The target was Sb8, with the sequence: MLLSLEEIKKQCKVDEDDTSQDDELNAYGLAASARLETELQRHVYATRAEIPESDLDAIALDEQRHGGEDLKLAIKLMVAHFYRNREQTSELTLKEIPEGFHALTGVYRLVPYGGNL

The starting minibinder was: SPRPLSPTQEAAFRAMVEMMRNAVRAVRRRYGDGRSPEARAEIRRIVDQYREIIEGLAGPAGRELFEPVAREILQ

Modelled complex:
Amino acid sequence: MLLSLEEIKKQCKVDEDDTSQDDELNAYGLAASARLETELQRHVYATRAEIPESDLDAIALDEQRHGGEDLKLAIKLMVAHFYRNREQTSELTLKEIPEGFHALTGVYRLVPYGGNL
Amino acid sequence: SPRPLSPTQEAAFRAMVEMMRNAVRAVRRRYGDGRSPEARAEIRRIVDQYREIIEGLAGPAGRELFEPVAREILQ
């Protein structure tokens, strides 16, 4: 998972000592990371060593400028979106992408945004 | 030829399926045995929503993996 539970709690303004939502918060972190990979059409790993040799299009955060902070911020925005809307399953379908998500992720896309335009 | 799921997408798939199963169990408890027309309709709505979530998280490959799970729940 690309974000720690501590980072997720900080983004969602949940106290570190409040463990009652840990499973749900981890699920949002996983969902946000997976949504990023689908957006990019690339798998995203924390480290180069985690990339399977057969996956030539994957990226590692530790190889990006500033440790991939822009991609981590995109994931954080998505996690906060899921958390704020957690009682409305239709908004978890990601039809309502947080503002800024596309701006943070666009340069990493395997197929550039609007590539056929 | 859909891309195979990454480890992250696979973990997200499993987490979302567990959340869906919990929601379905809650419906079944609320309606007694969960077999009334009202319970079945609500369960179908939940499954449909998670199908869209799964496709968003893991693309067509995720959707394909989801369909046997959906079929099992809706029996």

All structures and outcomes described here were computed rather than measured, so real binding may differ.

The first mutant, Q9F+A15V, ranked far worse than the starting design, which remained the baseline. In the binder's first helix, Q9 had rested on target A34 and hydrogen-bonded to target T38, while A15 had sat against target A27. The mutant could not be placed reliably on the target, so its contacts were unknown. Larger side chains may not have fitted this close to the target helix, though neither swap was tested alone.

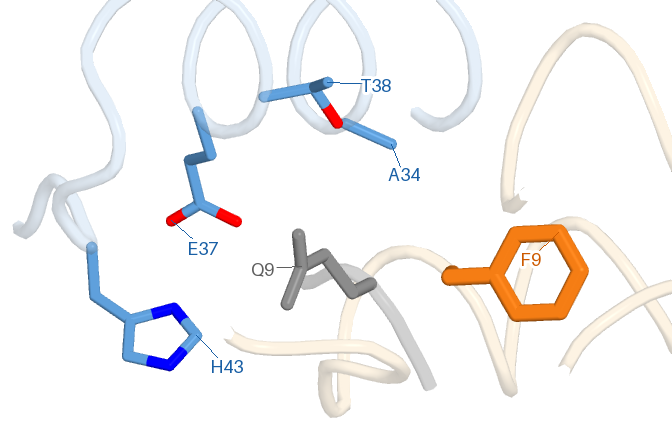
Q9F, with the old side chain in gray, the new one in orange and target A34, E37, T38 and H43 in blue. Only one of the repeated predictions is pictured each time, with dashes for its possible hydrogen bonds; a bond that most other predictions lack is treated as absent in the text.

E52D+G56E, in the second helix, was predicted to bind more tightly and became the baseline. Binder G56 had only grazed target R35 and T38, whereas E56 lay against target L94 and made a backbone hydrogen bond to T38. The shorter D52 gave up a contact with target T93, and binder Q9 and L57 lost their hydrogen bonds to T38. Adding a side chain at position 56 was the likelier source of the gain, especially as glutamate suits a helix better than glycine, but the swaps were not separated.

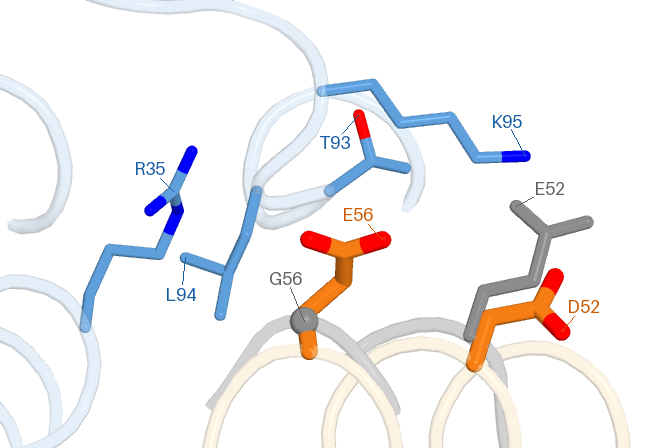
G56E and E52D, with target R35, T93, L94 and K95.

D33G left the ranking about the same and was not kept. This binder loop position made no lasting contact with the target as either aspartate or glycine.

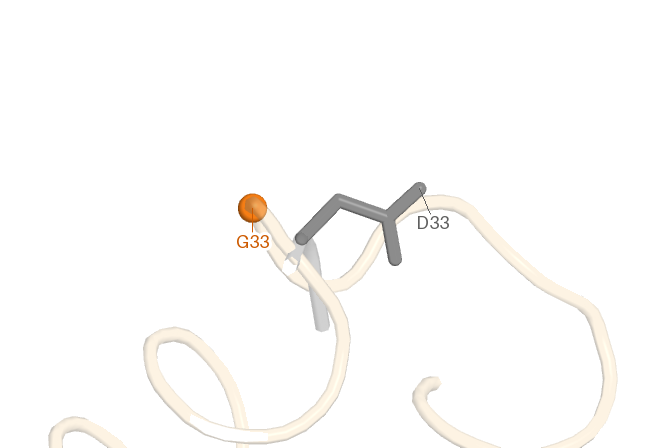
D33G, with no target residue near enough to be drawn.

The predicted effect of A15I+M19V was strongly negative. Both original residues, in the first helix, had leaned on target A27. Afterwards I15 only brushed target A27 and L30, and V19 had no stable partner. Binder P7, A12 and M16 also lost their respective contacts with target Y45, L30 and A27, and binder D52 came near the like charge of target E91. New hydrogen bonds from binder Q9 to target T38 and H43 did not compensate. The beta-branched replacements probably kept the helix from lying flat.

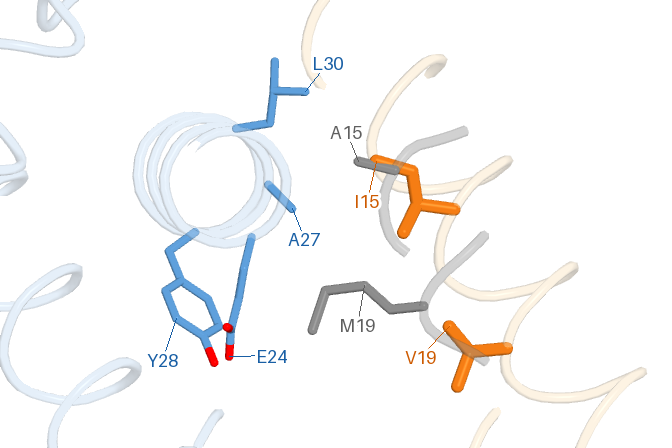
A15I and M19V, with target E24, A27, Y28 and L30.

L57I was predicted to impair binding and was dropped. From the second helix, leucine had reached target A31, A34, R35 and L94. Isoleucine kept only A31 of these, although it added a backbone hydrogen bond to target T38, and binder P7 left target Y45. Since the two side chains are the same size, shape appeared to matter in this baseline.

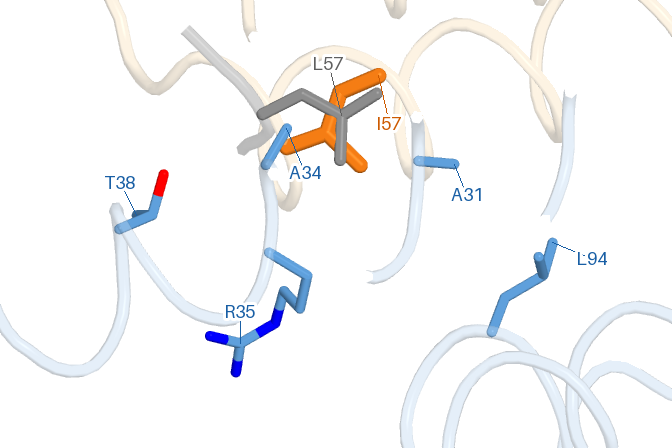
L57I, with target A31, A34, R35, T38 and L94.

R3Y+A58G ranked worse than the baseline. R3, in the binder's N-terminal loop, had hydrogen-bonded to the backbone of target Q41, and A58, in the second helix, had lightly touched target T38. Neither replacement held a contact, and binder D52 approached target E91, another acidic residue. Glycine may have loosened the helix, but its effect could not be told apart from that of the tyrosine.

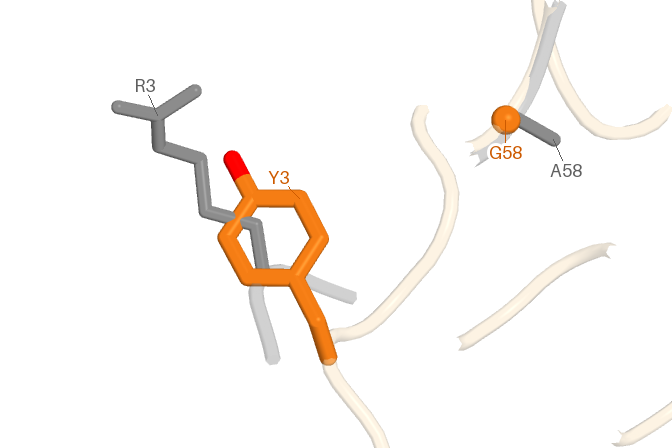
R3Y and A58G, with the old binder laid onto the new pose and no target residue close enough to be drawn.

With R3S+P4N, predicted binding was essentially unchanged, and the baseline stayed. Serine lost the hydrogen bond to the backbone of target Q41, while asparagine skimmed target H43 much as proline had. That hydrogen bond therefore seemed dispensable.

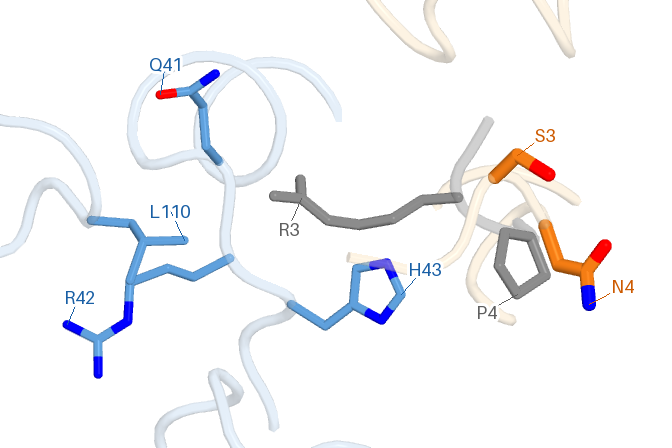
R3S and P4N, with target Q41, R42, H43 and L110.

R3G+T8L was predicted to bind far more weakly. Binder T8, early in the first helix, had fitted against target S33 and A34, and R3 had reached target Q41, but no trustworthy arrangement of the mutant complex emerged. Because the arginine had already been replaced without evident cost, suspicion fell on leucine crowding those small target residues. An effect of the flexible glycine was not ruled out.

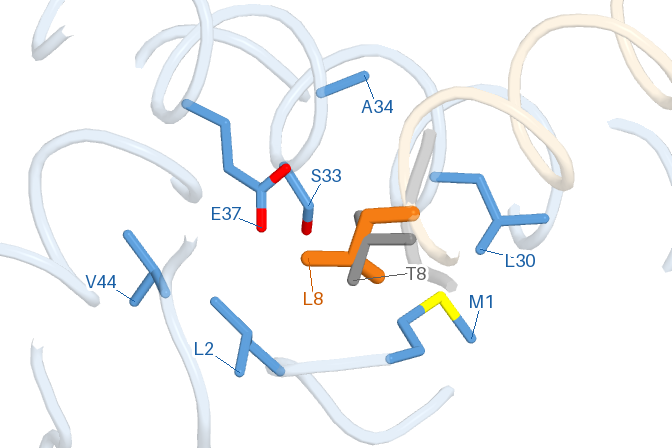
T8L, with target residues including L30, S33, A34, E37 and V44.

M16I+L57M had a negative predicted effect. In the first helix, M16 had covered target A27 and A31, whereas I16 scarcely reached A31. M57 retained the leucine's contacts with target A31, A34 and R35 and added a backbone hydrogen bond to T38, but lost L94. Elsewhere, binder Y50 gained a hydrogen bond to target S90, and both Y50 and I53 met target E91. The lost nonpolar contacts, at either swapped position or both, may have outweighed these additions.

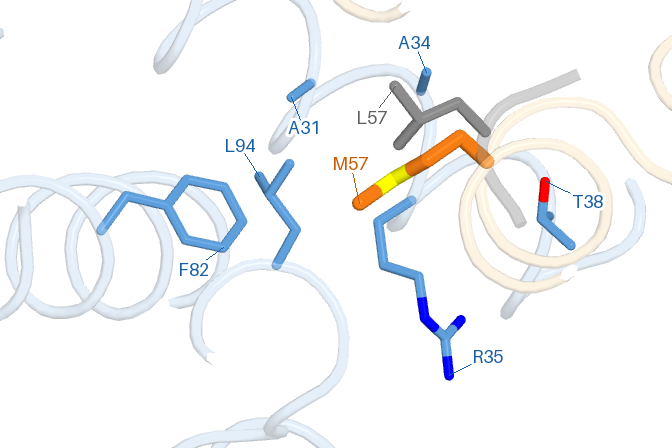
L57M, with target A31, A34, R35, T38, F82 and L94.

R3P+Y50S ranked far below the baseline. Proline traded the hydrogen bond to target Q41 for a faint contact with H43. Position 50, in the second helix, had no persistent target contact before or after. Binder D52 moved against the like-charged target E91, and binder E56 settled on target R35. These contacts did not explain so large a drop, although removing a big aromatic side chain might have disturbed the binder's own fold.

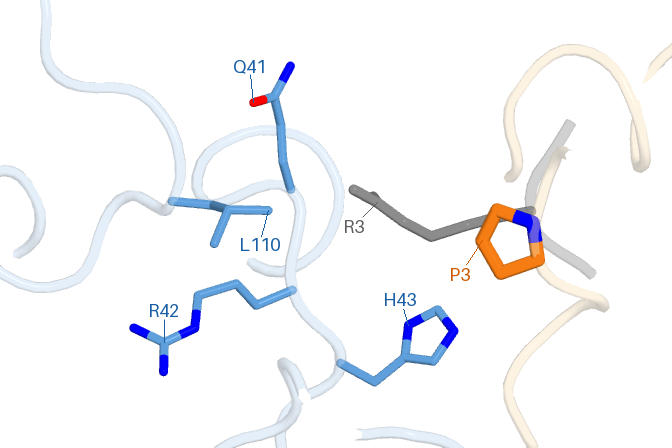
R3P, with target Q41, R42, H43 and L110.

N22K+I53F was predicted to improve binding, and both swaps were carried forward. In the second helix, I53 had lain against target L92 and L94, while F53 met target F82 instead, pairing two aromatic rings. Binder Q49 gained a contact with target S90, L57 regained its backbone hydrogen bond to target T38, and R3 let go of the backbone of target Q41. Position 22, in the first helix, held no target contact in either form, so the phenylalanine was the more plausible cause, though it was not tested alone.

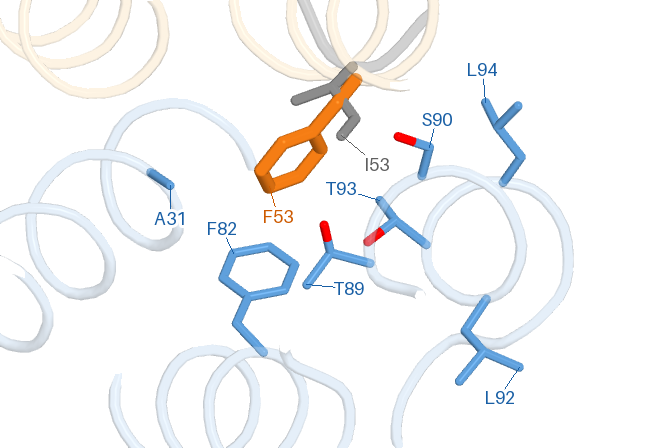
I53F, with target residues including A31, F82, S90, L92 and L94.

For R3Y+Q9T, the prediction was much weaker binding. In the new baseline, binder R3 formed salt bridges with target D55 and D57, which the uncharged tyrosine exchanged for glancing contacts with target Q41 and H43. T9 stayed on target A34, as glutamine had, and added a hydrogen bond to target E37. Either the lost charge pairing or a beta-branched residue in the first helix could have been responsible.

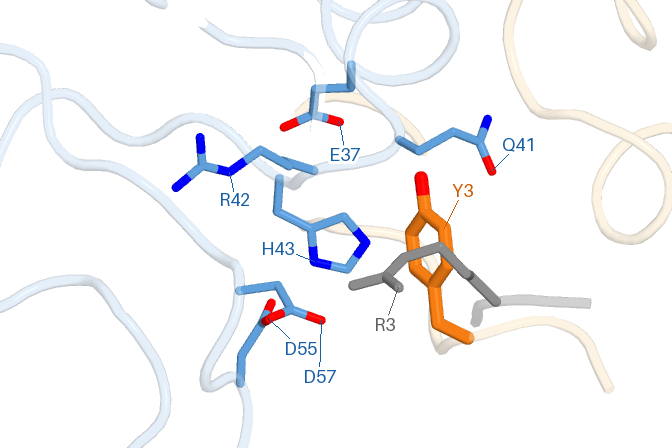
R3Y, with target E37, Q41, R42, H43, D55 and D57.

A58I ranked better and became the baseline. The isoleucine itself made only marginal contact with target A34 and T38, where alanine had just reached T38. Around it, binder L57 gained target F82 and lost R35, binder Q49 moved from target S90 to T89, and binder Q9 left target A34. As a single swap, A58I accounted for the gain, perhaps by adjusting how the second helix sat more than through contacts of its own.

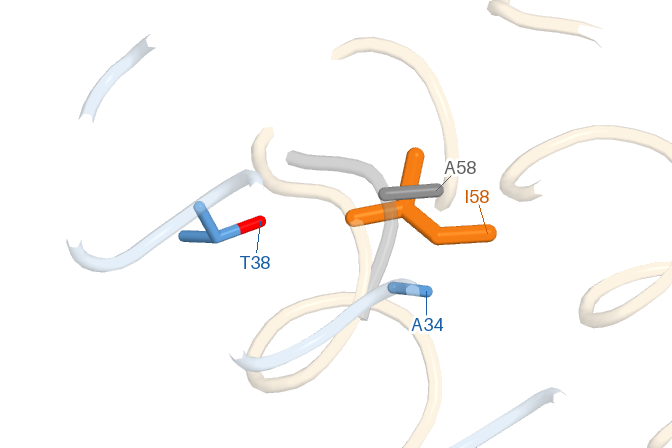
A58I, with target A34 and T38.

E56G+L57A was predicted to bind more weakly. Glycine removed the salt bridge that binder E56 now made with target R35, along with its contact with target L94. Alanine kept target A31 and the backbone hydrogen bond to T38 and added one between its backbone and that of R35, but no longer reached F82. Binder F53 picked up target Y28 and A31, M19 picked up target E24, and M16 lost target A27. This rearrangement apparently could not make up for trimming both side chains.

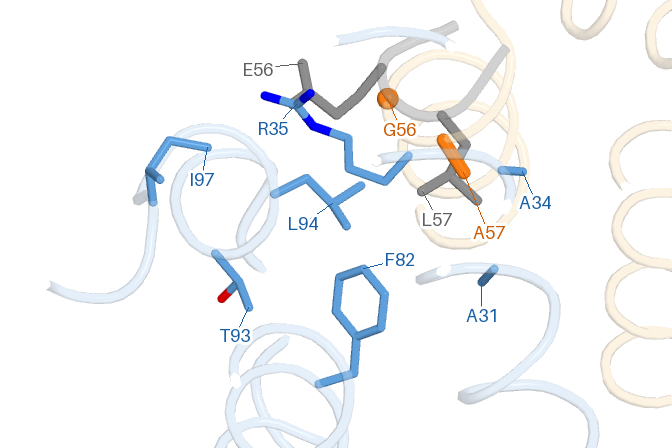
L57A and E56G, with target residues including A31, R35, F82 and L94.

P4S+L57I ranked about level with the baseline and was not adopted. Serine lost the proline's slight contact with target H43. I57 preserved the contacts with target A31, F82 and T38, and both leaned on target R35 and hydrogen-bonded to its backbone, while binder F53 gained target A31. L57I alone had ranked worse earlier, so its tolerance here may have depended on the new neighbors, F53 and I58.

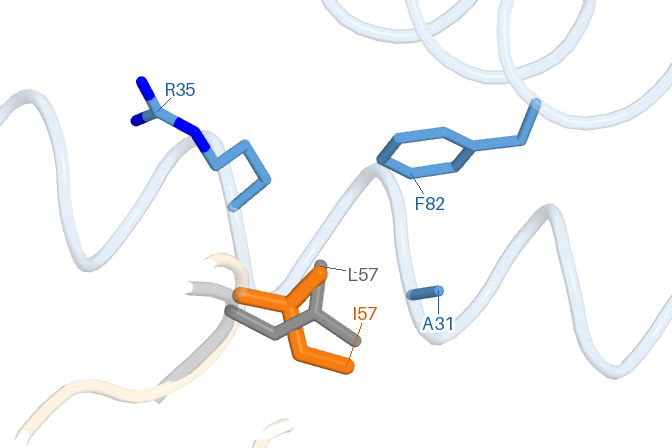
L57I, with target A31, R35 and F82.

P4N had no appreciable predicted effect and was set aside. Proline and asparagine both merely grazed target H43, in line with the other neutral mutants involving this loop position.

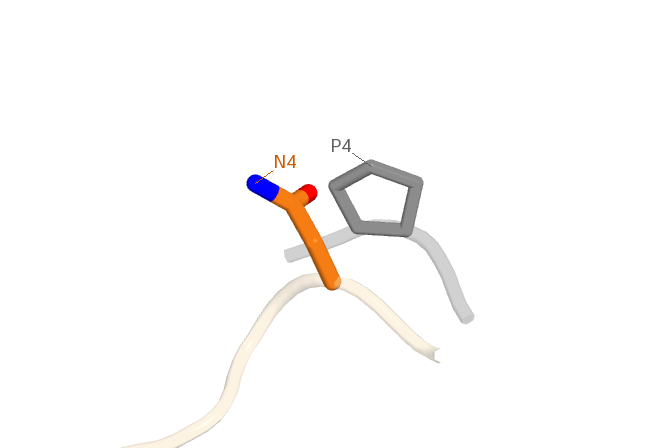
P4N, with no target residue near enough to be drawn.

The best design overall carried N22K+E52D+I53F+G56E+A58I. It ranked far better than the start, and its interface was predicted with confidence. Its sequence was: SPRPLSPTQEAAFRAMVEMMRKAVRAVRRRYGDGRSPEARAEIRRIVDQYRDFIEELIGPAGRELFEPVAREILQ

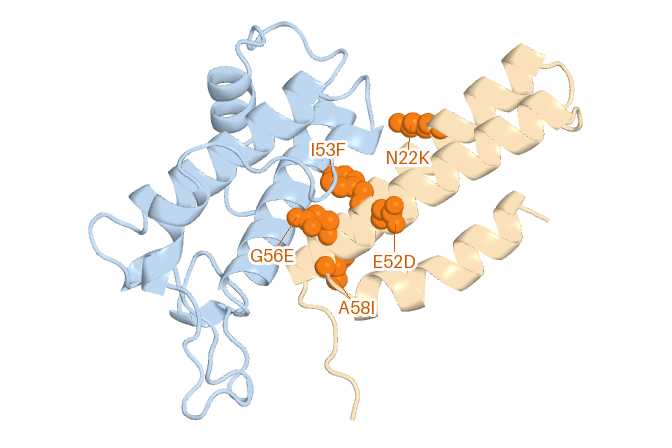
The whole final complex, with the target in pale blue, the binder in pale orange and the side chains that differ from the start as orange spheres.

Against Sb8, the predictions favored a first helix that lay close along the target helix running through A27 to T38. Small binder residues made that fit: T8 against target S33, A34 and E37, A11 and A12 against target L30, and A15 against target A27. The flexible M16 and M19 covered target A27, Y28 and A31, while at the other end binder S6 hydrogen-bonded to target E37 and P7 rested on target Y45. Every mutant that put a bulky or beta-branched replacement at binder position 8, 9, 15, 16 or 19 ranked lower, although each carried two swaps.

In the second helix, the predictions favored larger side chains: an aromatic at 53 against target F82, glutamate at 56 to pair with target R35 and lie on L94, leucine at 57 against target A31 and F82 (isoleucine was tolerated only in the later baseline), and isoleucine over alanine at 58. Binder Q49 added a contact with target T89, while loop positions 4 and 33 seemed to matter little. With the same caution about paired swaps, the predictions argued against trimming binder positions 50 and 56 to 58, replacing R3 once it paired with target D55 and D57, or bringing an acidic side chain close to target E91.